The target was a bacterial urease-associated protein.

Target sequence: MLELRPTCEHCNTALPPASLQARICSFECTFCATCADTVLGNVCPNCGGGFAPRPIRPAHNWRNGNHLGNHPASAAVRHRPADPVSHAALAAALQAVPPGLR

Starting minibinder sequence: YRREMARFARELRSAKPKDVASLMRRFRRVMRRVLREKRSKFKEEDVRLARLGVENMVRQAESGEYSMATLKRNFEYYKIFAMQ

The two are predicted to dock like this:
Amino acid sequence: MLELRPTCEHCNTALPPASLQARICSFECTFCATCADTVLGNVCPNCGGGFAPRPIRPAHNWRNGNHLGNHPASAAVRHRPADPVSHAALAAALQAVPPGLR
Amino acid sequence: YRREMARFARELRSAKPKDVASLMRRFRRVMRRVLREKRSKFKEEDVRLARLGVENMVRQAESGEYSMATLKRNFEYYKIFAMQ
Repeated sequence: MLELRPTCEHCNTALPPASLQARICSFECTFCATCADTVLGNVCPNCGGGFAPRPIRPAHNWRNGNHLGNHPASAAVRHRPADPVSHAALAAALQAVPPGLR
Repeated sequence: YRREMARFARELRSAKPKDVASLMRRFRRVMRRVLREKRSKFKEEDVRLARLGVENMVRQAESGEYSMATLKRNFEYYKIFAMQ
């Protein structure tokens, strides 16, 4: 099940479940849109893959009990800012490569 | 390297398409020197990735398969190496 992480791993800004600013990679590393678009250059520092907007888990039970009430977000903070030198190397190599060809 | 990076930033802002490949080849020459002279400051993997990225950037500039936004972003990443 998709883990809804509470903050951006780079800048630690809050990313509550309703936030439209959360971005995730295929391994669920979570960043705010600002970090993903600027310092990270749409290159995940942990895998090199691209980012997508994090899906919204609804607060209300619209169907089947699939909501935050039954499936709460994670409270576990993961604040691991990308190393600027190592990420510069990775991003410079991959930024111009379409994510599907990485 | 501050002065060289400032010069490249100005040239990149005003570069015309016909001049981009030669500009990127000159930038590659500077970056090869940076990565050689400052090699001990970087992880081996990071040096390899940075070298690959510089070669890819020149290839894209020579083929015309680039956007100026992408080249400017990559320049900012390479500036981080130069300023270490």

Every structure and outcome here was computed rather than measured, so each verdict came from a prediction, with no assay behind it.

## Candidate 1: K43->N + Y77->M

The binder's K43, in a loop, only grazed target S86. Its Y77, on helix 4, packed against target A88, A91 and A92 and hydrogen-bonded to the backbone of V39 and G41. For this variant, the predicted strength of binding shrank. No reliable pose emerged. Methionine lacks tyrosine's broad ring and hydroxyl, a likely cost, though the two edits could not be separated.

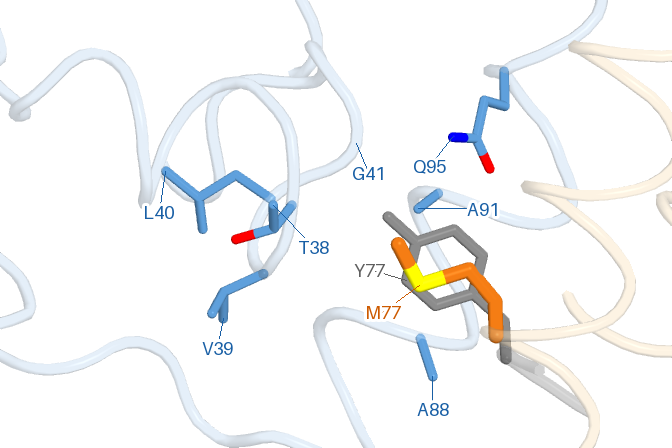
Y77->M near target V39, G41, A88 and A91, with the old side chain gray, the new one orange and target residues blue. Here and below, any dashes link polar atoms that lie close in one sampled model; only those that persist from model to model count as bonds in the text.

## Candidate 2: Q60->E + R73->Y

On binder helix 3, Q60 brushed target A96. On helix 4, R73 hydrogen-bonded to the backbone of target D37, and both bonded to and lay against Q95. The prediction placed this pair far below the current lead, still the starting design. The complex was too uncertain to read. Losing a long, flexible, positive side chain may have hurt, but so might the new negative charge at binder position 60.

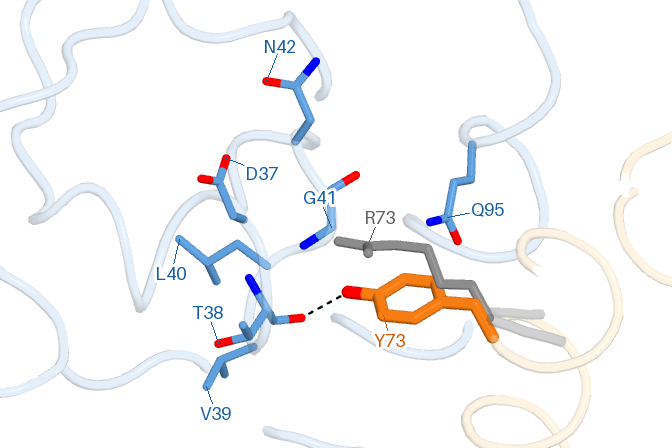
R73->Y near target D37, G41 and Q95.

## Candidate 3: D46->W

The binder's D46, on helix 3, hydrogen-bonded to target S86 and sat against S86 and A89. With tryptophan there, the modelled grip loosened. No dependable arrangement was found. A large ring system probably fitted poorly where a short carboxylate had accepted a bond from the serine.

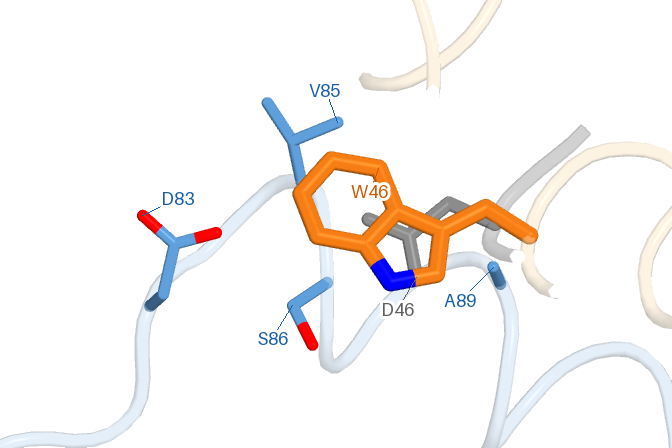
D46->W near target V85, S86 and A89.

## Candidate 4: K43->T + R73->Y

These edits replaced the binder lysine skimming target S86 and the arginine reaching D37 and Q95. According to the prediction, the variant bound far worse than the current lead. Its placement was unresolved. R73->Y had now accompanied two large losses with different partners, making the rigid, uncharged tyrosine the likely cause, although it was never tried alone.

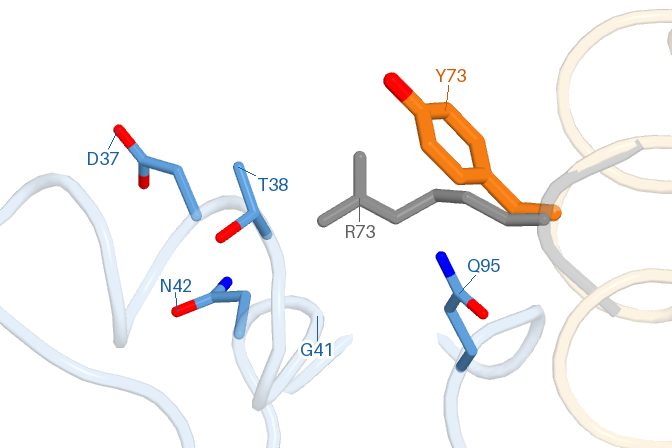
R73->Y near target D37, T38 and Q95.

## Candidate 5: Q60->F

The binder's Q60 made only glancing contact with target A96. The phenylalanine variant brought no real gain or loss in predicted binding, and was set aside. F60 did pack on A96, while the binder's Y77 lost contact with target A92. One nonpolar contact may simply have offset another.

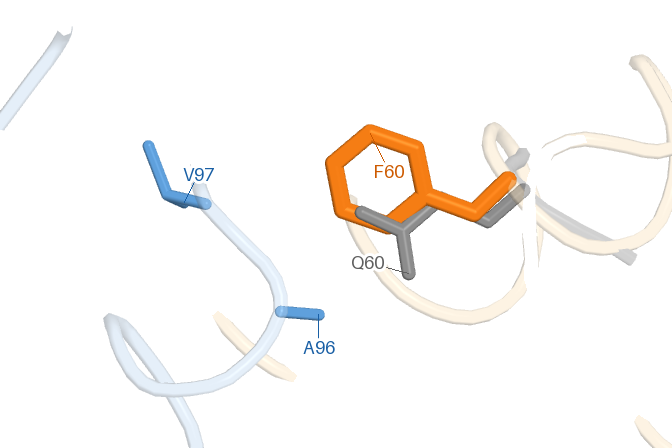
Q60->F beside target A96 and V97.

## Candidate 6: R73->K

Here the binder arginine that bonded to target D37 and Q95 became the other long, positive residue. Carrying lysine, the binder was about unchanged in computed binding, and the current lead stayed. K73 still lay against Q95 but made neither hydrogen bond, and binder L49 slipped off target A93. Those bonds therefore looked dispensable. Set beside the tyrosine results, this suggested that flexibility, positive charge or both mattered more.

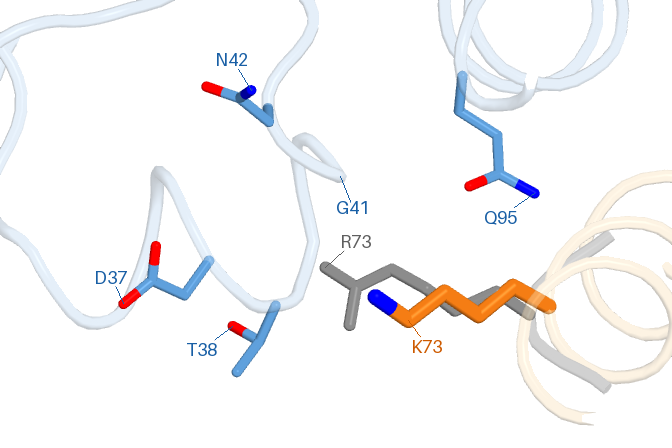
R73->K near target D37 and Q95.

## Candidate 7: F81->M

The binder's F81, near the end of helix 4, covered target V85, A88 and A89. With methionine, the predicted strength of binding grew, and this became the current lead. M81 packed only on A89, and binder L49 lost target A93, so the contacts did not explain the gain. Perhaps a flexible, nonpolar chain settled against the target helix more easily than a rigid ring.

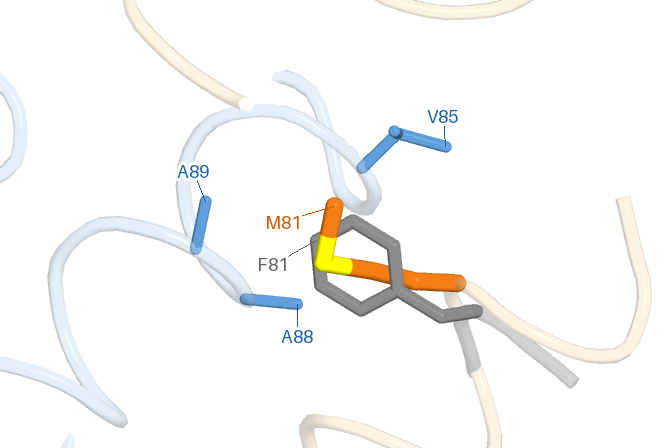
F81->M facing target V85, A88 and A89.

## Candidate 8: R51->L + Q60->L

Both edits fell on binder helix 3, where R51 had no lasting target contact and Q60 lightly touched target A96. The prediction put the variant above the current lead, and both leucines were carried forward. L51 stayed clear of the target, and L60 still only grazed A96. Elsewhere, binder L49 regained target A93 and M81 reached A88, while I80 left V85. Leucine favors helices and may have helped seat this one, but neither edit could claim the credit alone.

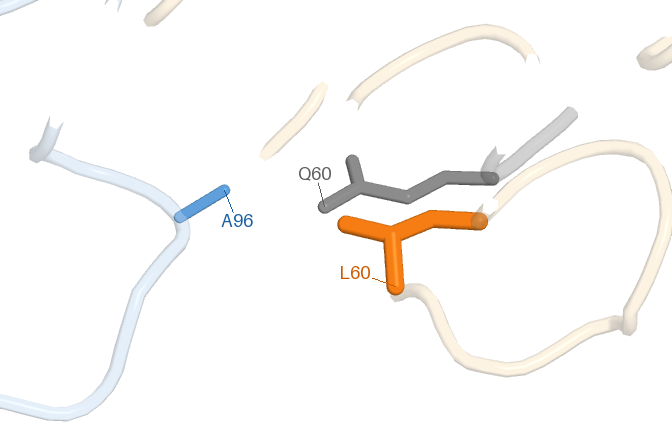
Q60->L beside target A96.

## Candidate 9: D46->G

This edit removed the binder side chain that bonded to target S86 and rested on A89. The expected grip loosened sharply. The prediction gave no trustworthy pose. Glycine offers neither the bond nor the packing, and can destabilize a helix. Since tryptophan had also fared worse, the site appeared to favor a compact hydrogen-bond acceptor.

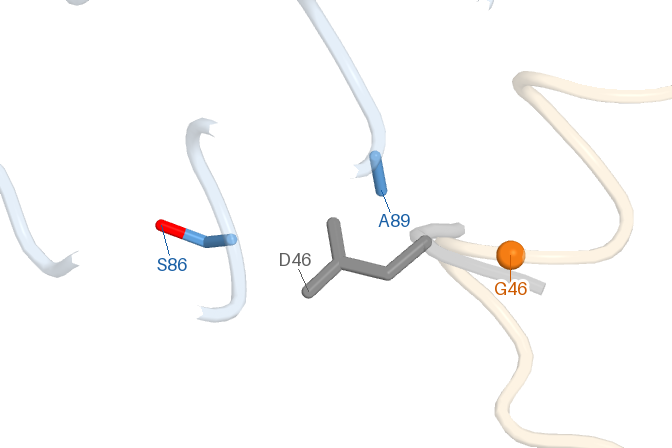
D46->G opposite target S86 and A89.

## Candidate 10: L49->M + M81->S

From helix 3, the binder's L49 packed on target A89, L90 and A93, while M81 met A88 and A89 from helix 4. This variant was predicted to bind far worse than the current lead. How it would dock remained unclear. Small, polar serine probably left the alanines uncovered, and methionine may have fitted less snugly than branched leucine. Either could have driven the loss.

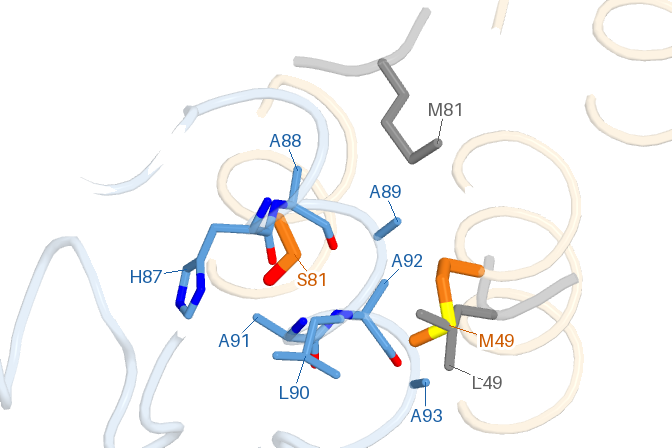
L49->M + M81->S, laid onto the earlier design's pose, near target A88, A89, L90 and A93.

## Candidate 11: S40->G + N74->F

The binder's S40, on helix 2, had no persistent target contact. In the current lead, N74 on helix 4 lay against target A92 and bonded to its backbone. This variant was a keeper, predicted to bind better, and both edits entered the current lead.

G40 remained off the interface, while F74 spread across target A92, Q95 and A96. Binder N56 gained a hydrogen bond to the backbone of target A93, and I80 returned to V85. In exchange, binder T70 left target A96, and Y77 lost its backbone bonds to V39 and G41. A flat ring over small alanines plausibly buried more nonpolar surface, though the glycine may have contributed.

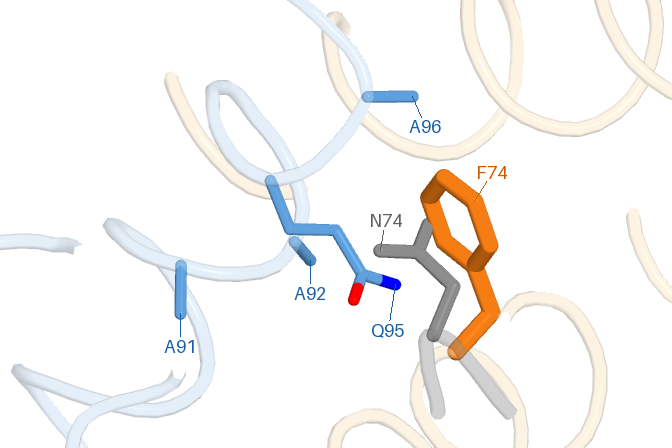
N74->F against target A92, Q95 and A96.

## Candidate 12: K16->S + Q84->A

The binder's K16 sat in a loop without steady target contact, and its terminal Q84 packed on target V85. Carrying both edits, the binder was impaired in predicted binding. S16 made no lasting contact, A84 scarcely reached V85, and binder I80 picked up target P84. Uncovering the valine may have been the cost, but an indirect effect of the serine remained possible.

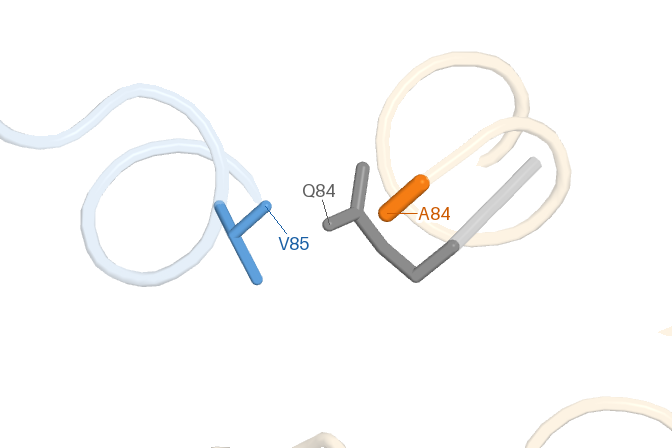
Q84->A beside target V85.

## Candidate 13: K16->S + Y78->L

The same edit in the non-contacting binder loop was paired with one on helix 4, where Y78 packed on target A92. The computed strength of binding fell. S16 stayed away from the target, and L78 only brushed A92. Binder F74 lost target Q95 and A96, and R73 lost its bond to Q95, although T70 regained A96 and Y77 recovered its backbone bonds. The tyrosine may have helped position its neighbors, but K16->S, shared by two weaker candidates, could not be cleared.

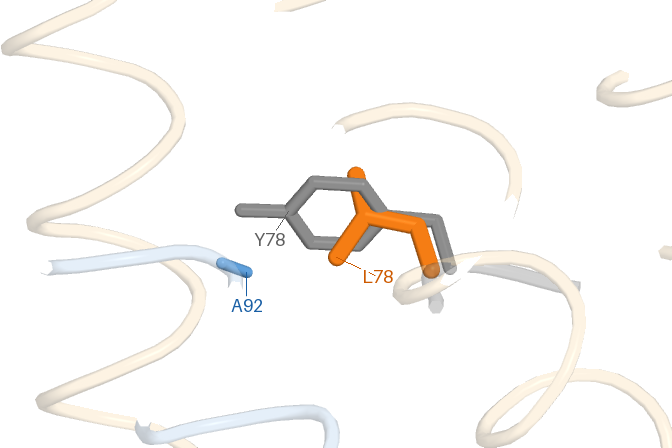
Y78->L beside target A92.

## Candidate 14: A15->V

The binder's A15 lay in a loop, with no regular target contact. The prediction ranked the valine variant below the current lead. V15 made no steady contact either, yet binder R73 lost its hydrogen bond to target Q95. Lysine had done without that bond, so the contacts offered little explanation. The branched side chain may have disturbed the binder's own fold.

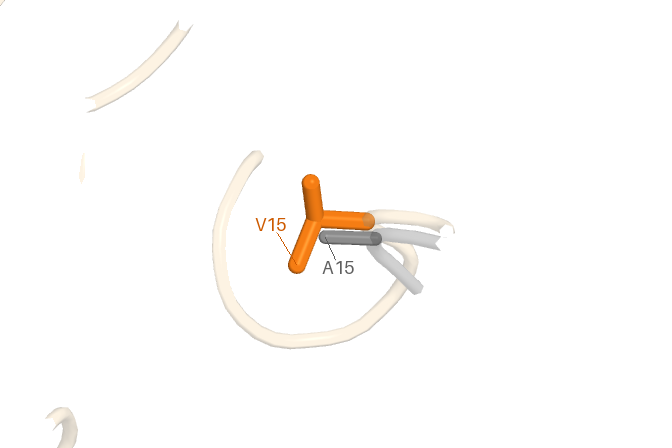
A15->V, with the old binder laid onto the new pose and no target residue close enough to draw.

## Candidate 15: A6->E + V30->F

Neither A6, on binder helix 1, nor V30, on helix 2, held a contact with the target. With both altered, the modelled grip stayed much as it was, and the edits were not kept. The new residues also lay off the interface. Binder L52 gained packing on target A93, apparently too little to matter.

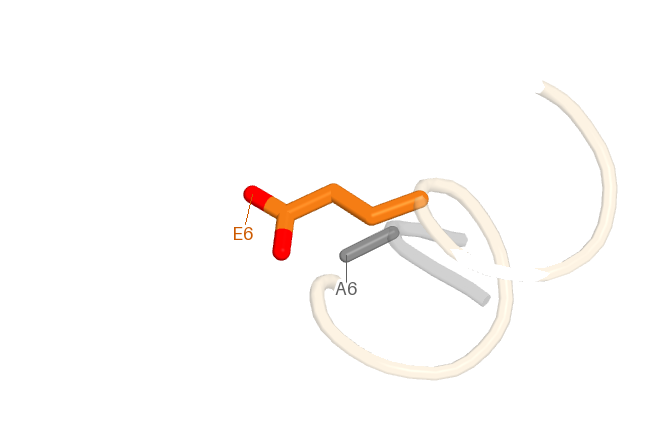
A6->E, with no target residue near enough to draw.

## Candidate 16: F74->R + Q84->A

The binder's F74 covered target A92, Q95 and A96, and Q84 rested on V85. According to the prediction, this variant bound far worse than the current lead. R74 bonded to the backbone of A92 but lost the ring's packing, and A84 hardly touched V85. Binder L49 and N56 both let go of target A93, while I80 shifted from V85 to P84, and Y77 regained a backbone bond to G41. Q84->A had earlier accompanied a smaller loss, which suggested that trading the ring for a charge on this largely nonpolar patch added to the damage.

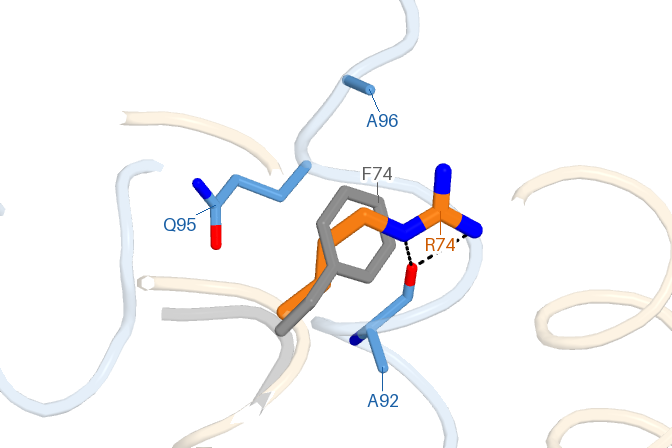
F74->R near target A92, Q95 and A96.

## Candidate 17: N56->I

On helix 3, the binder's N56 hydrogen-bonded to the backbone of target A93. The isoleucine variant was dropped, with far weaker predicted binding. I56 merely skimmed target A93 and V97, and binder F74 lost A92. Isoleucine's side chain cannot donate a hydrogen bond, so it probably gave up an anchor without gaining useful packing.

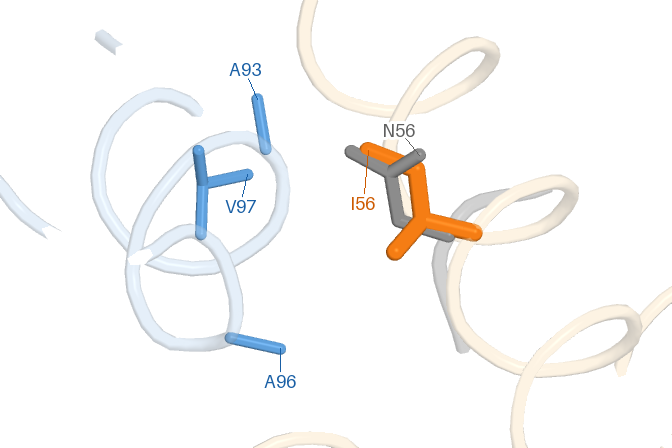
N56->I near target A93, A96 and V97.

## Candidate 18: L49->K

The binder's L49 nestled against target A89, L90 and A93. Carrying lysine, the binder was severely impaired in expected binding. No convincing complex formed in the prediction. Those three target side chains offer nothing to pair with a charge, so burying one there was probably costly.

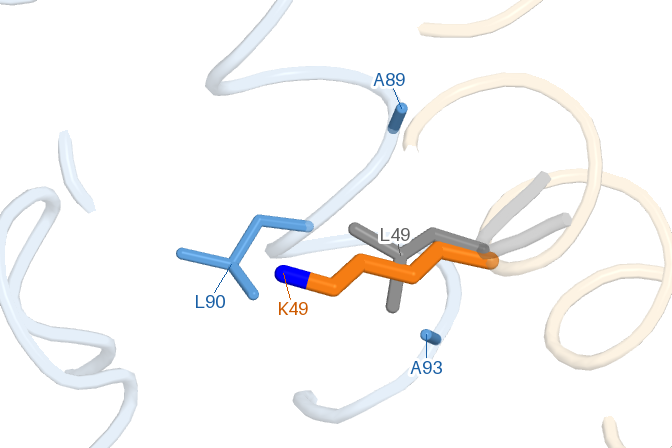
L49->K, laid onto the earlier design's pose, near target A89, L90 and A93.

## Candidate 19: Y77->N

In the current lead, the binder's Y77 spanned target A88, A91, A92 and Q95. With asparagine, the predicted strength of binding shrank greatly. N77 kept A88 and bonded to Q95, but no longer covered A91 or A92. Binder R73 lost its own bond to Q95, and M81 left A88. A new hydrogen bond apparently could not replace a broad ring, in keeping with the earlier methionine candidate.

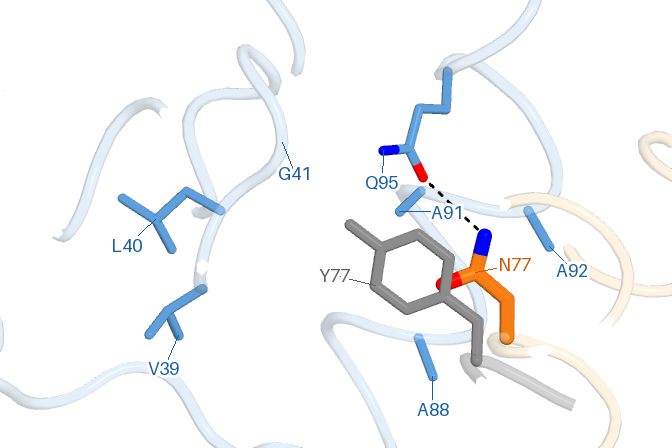
Y77->N near target A88, A91, A92 and Q95.

## What the predictions favored

The best design was candidate 11, carrying S40->G + R51->L + Q60->L + N74->F + F81->M. It was predicted to bind far better than the start, with a confidently modelled interface.

Final sequence: YRREMARFARELRSAKPKDVASLMRRFRRVMRRVLREKRGKFKEEDVRLALLGVENMVRLAESGEYSMATLKRFFEYYKIMAMQ

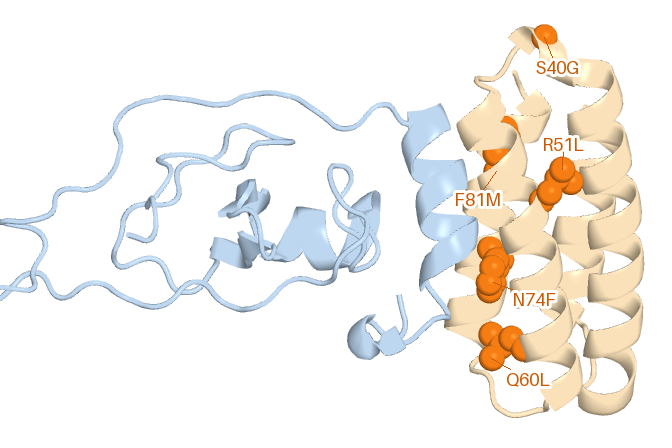
The whole final complex, with the target pale blue, the binder pale orange and side chains that differ from the start as orange spheres.

The predictions favored covering the target's alanine-rich helical face, from V85 to A96, with nonpolar side chains from binder helices 3 and 4. That meant leucine at binder position 49, rings at 74 and 77, probably another ring at 78, and methionine over phenylalanine at 81. The binder's F42, I80 and Q84 gathered around target V85, though none was tested alone.

Among the binder's polar residues, the predictions favored short side chains at two sites: D46 bonding to target S86, and N56 bonding to the backbone of A93. Binder position 73, beside target Q95, accepted either arginine or lysine.

On the binder, the changes to avoid were tryptophan or glycine at 46, a charge at 49, isoleucine at 56 and a small polar residue at 77. Paired edits also cast suspicion on tyrosine at 73, arginine at 74, serine at 81 and alanine at 84. Across the alanine patch, the predictions generally preferred close, nonpolar coverage, and a new hydrogen bond did not make up for losing it.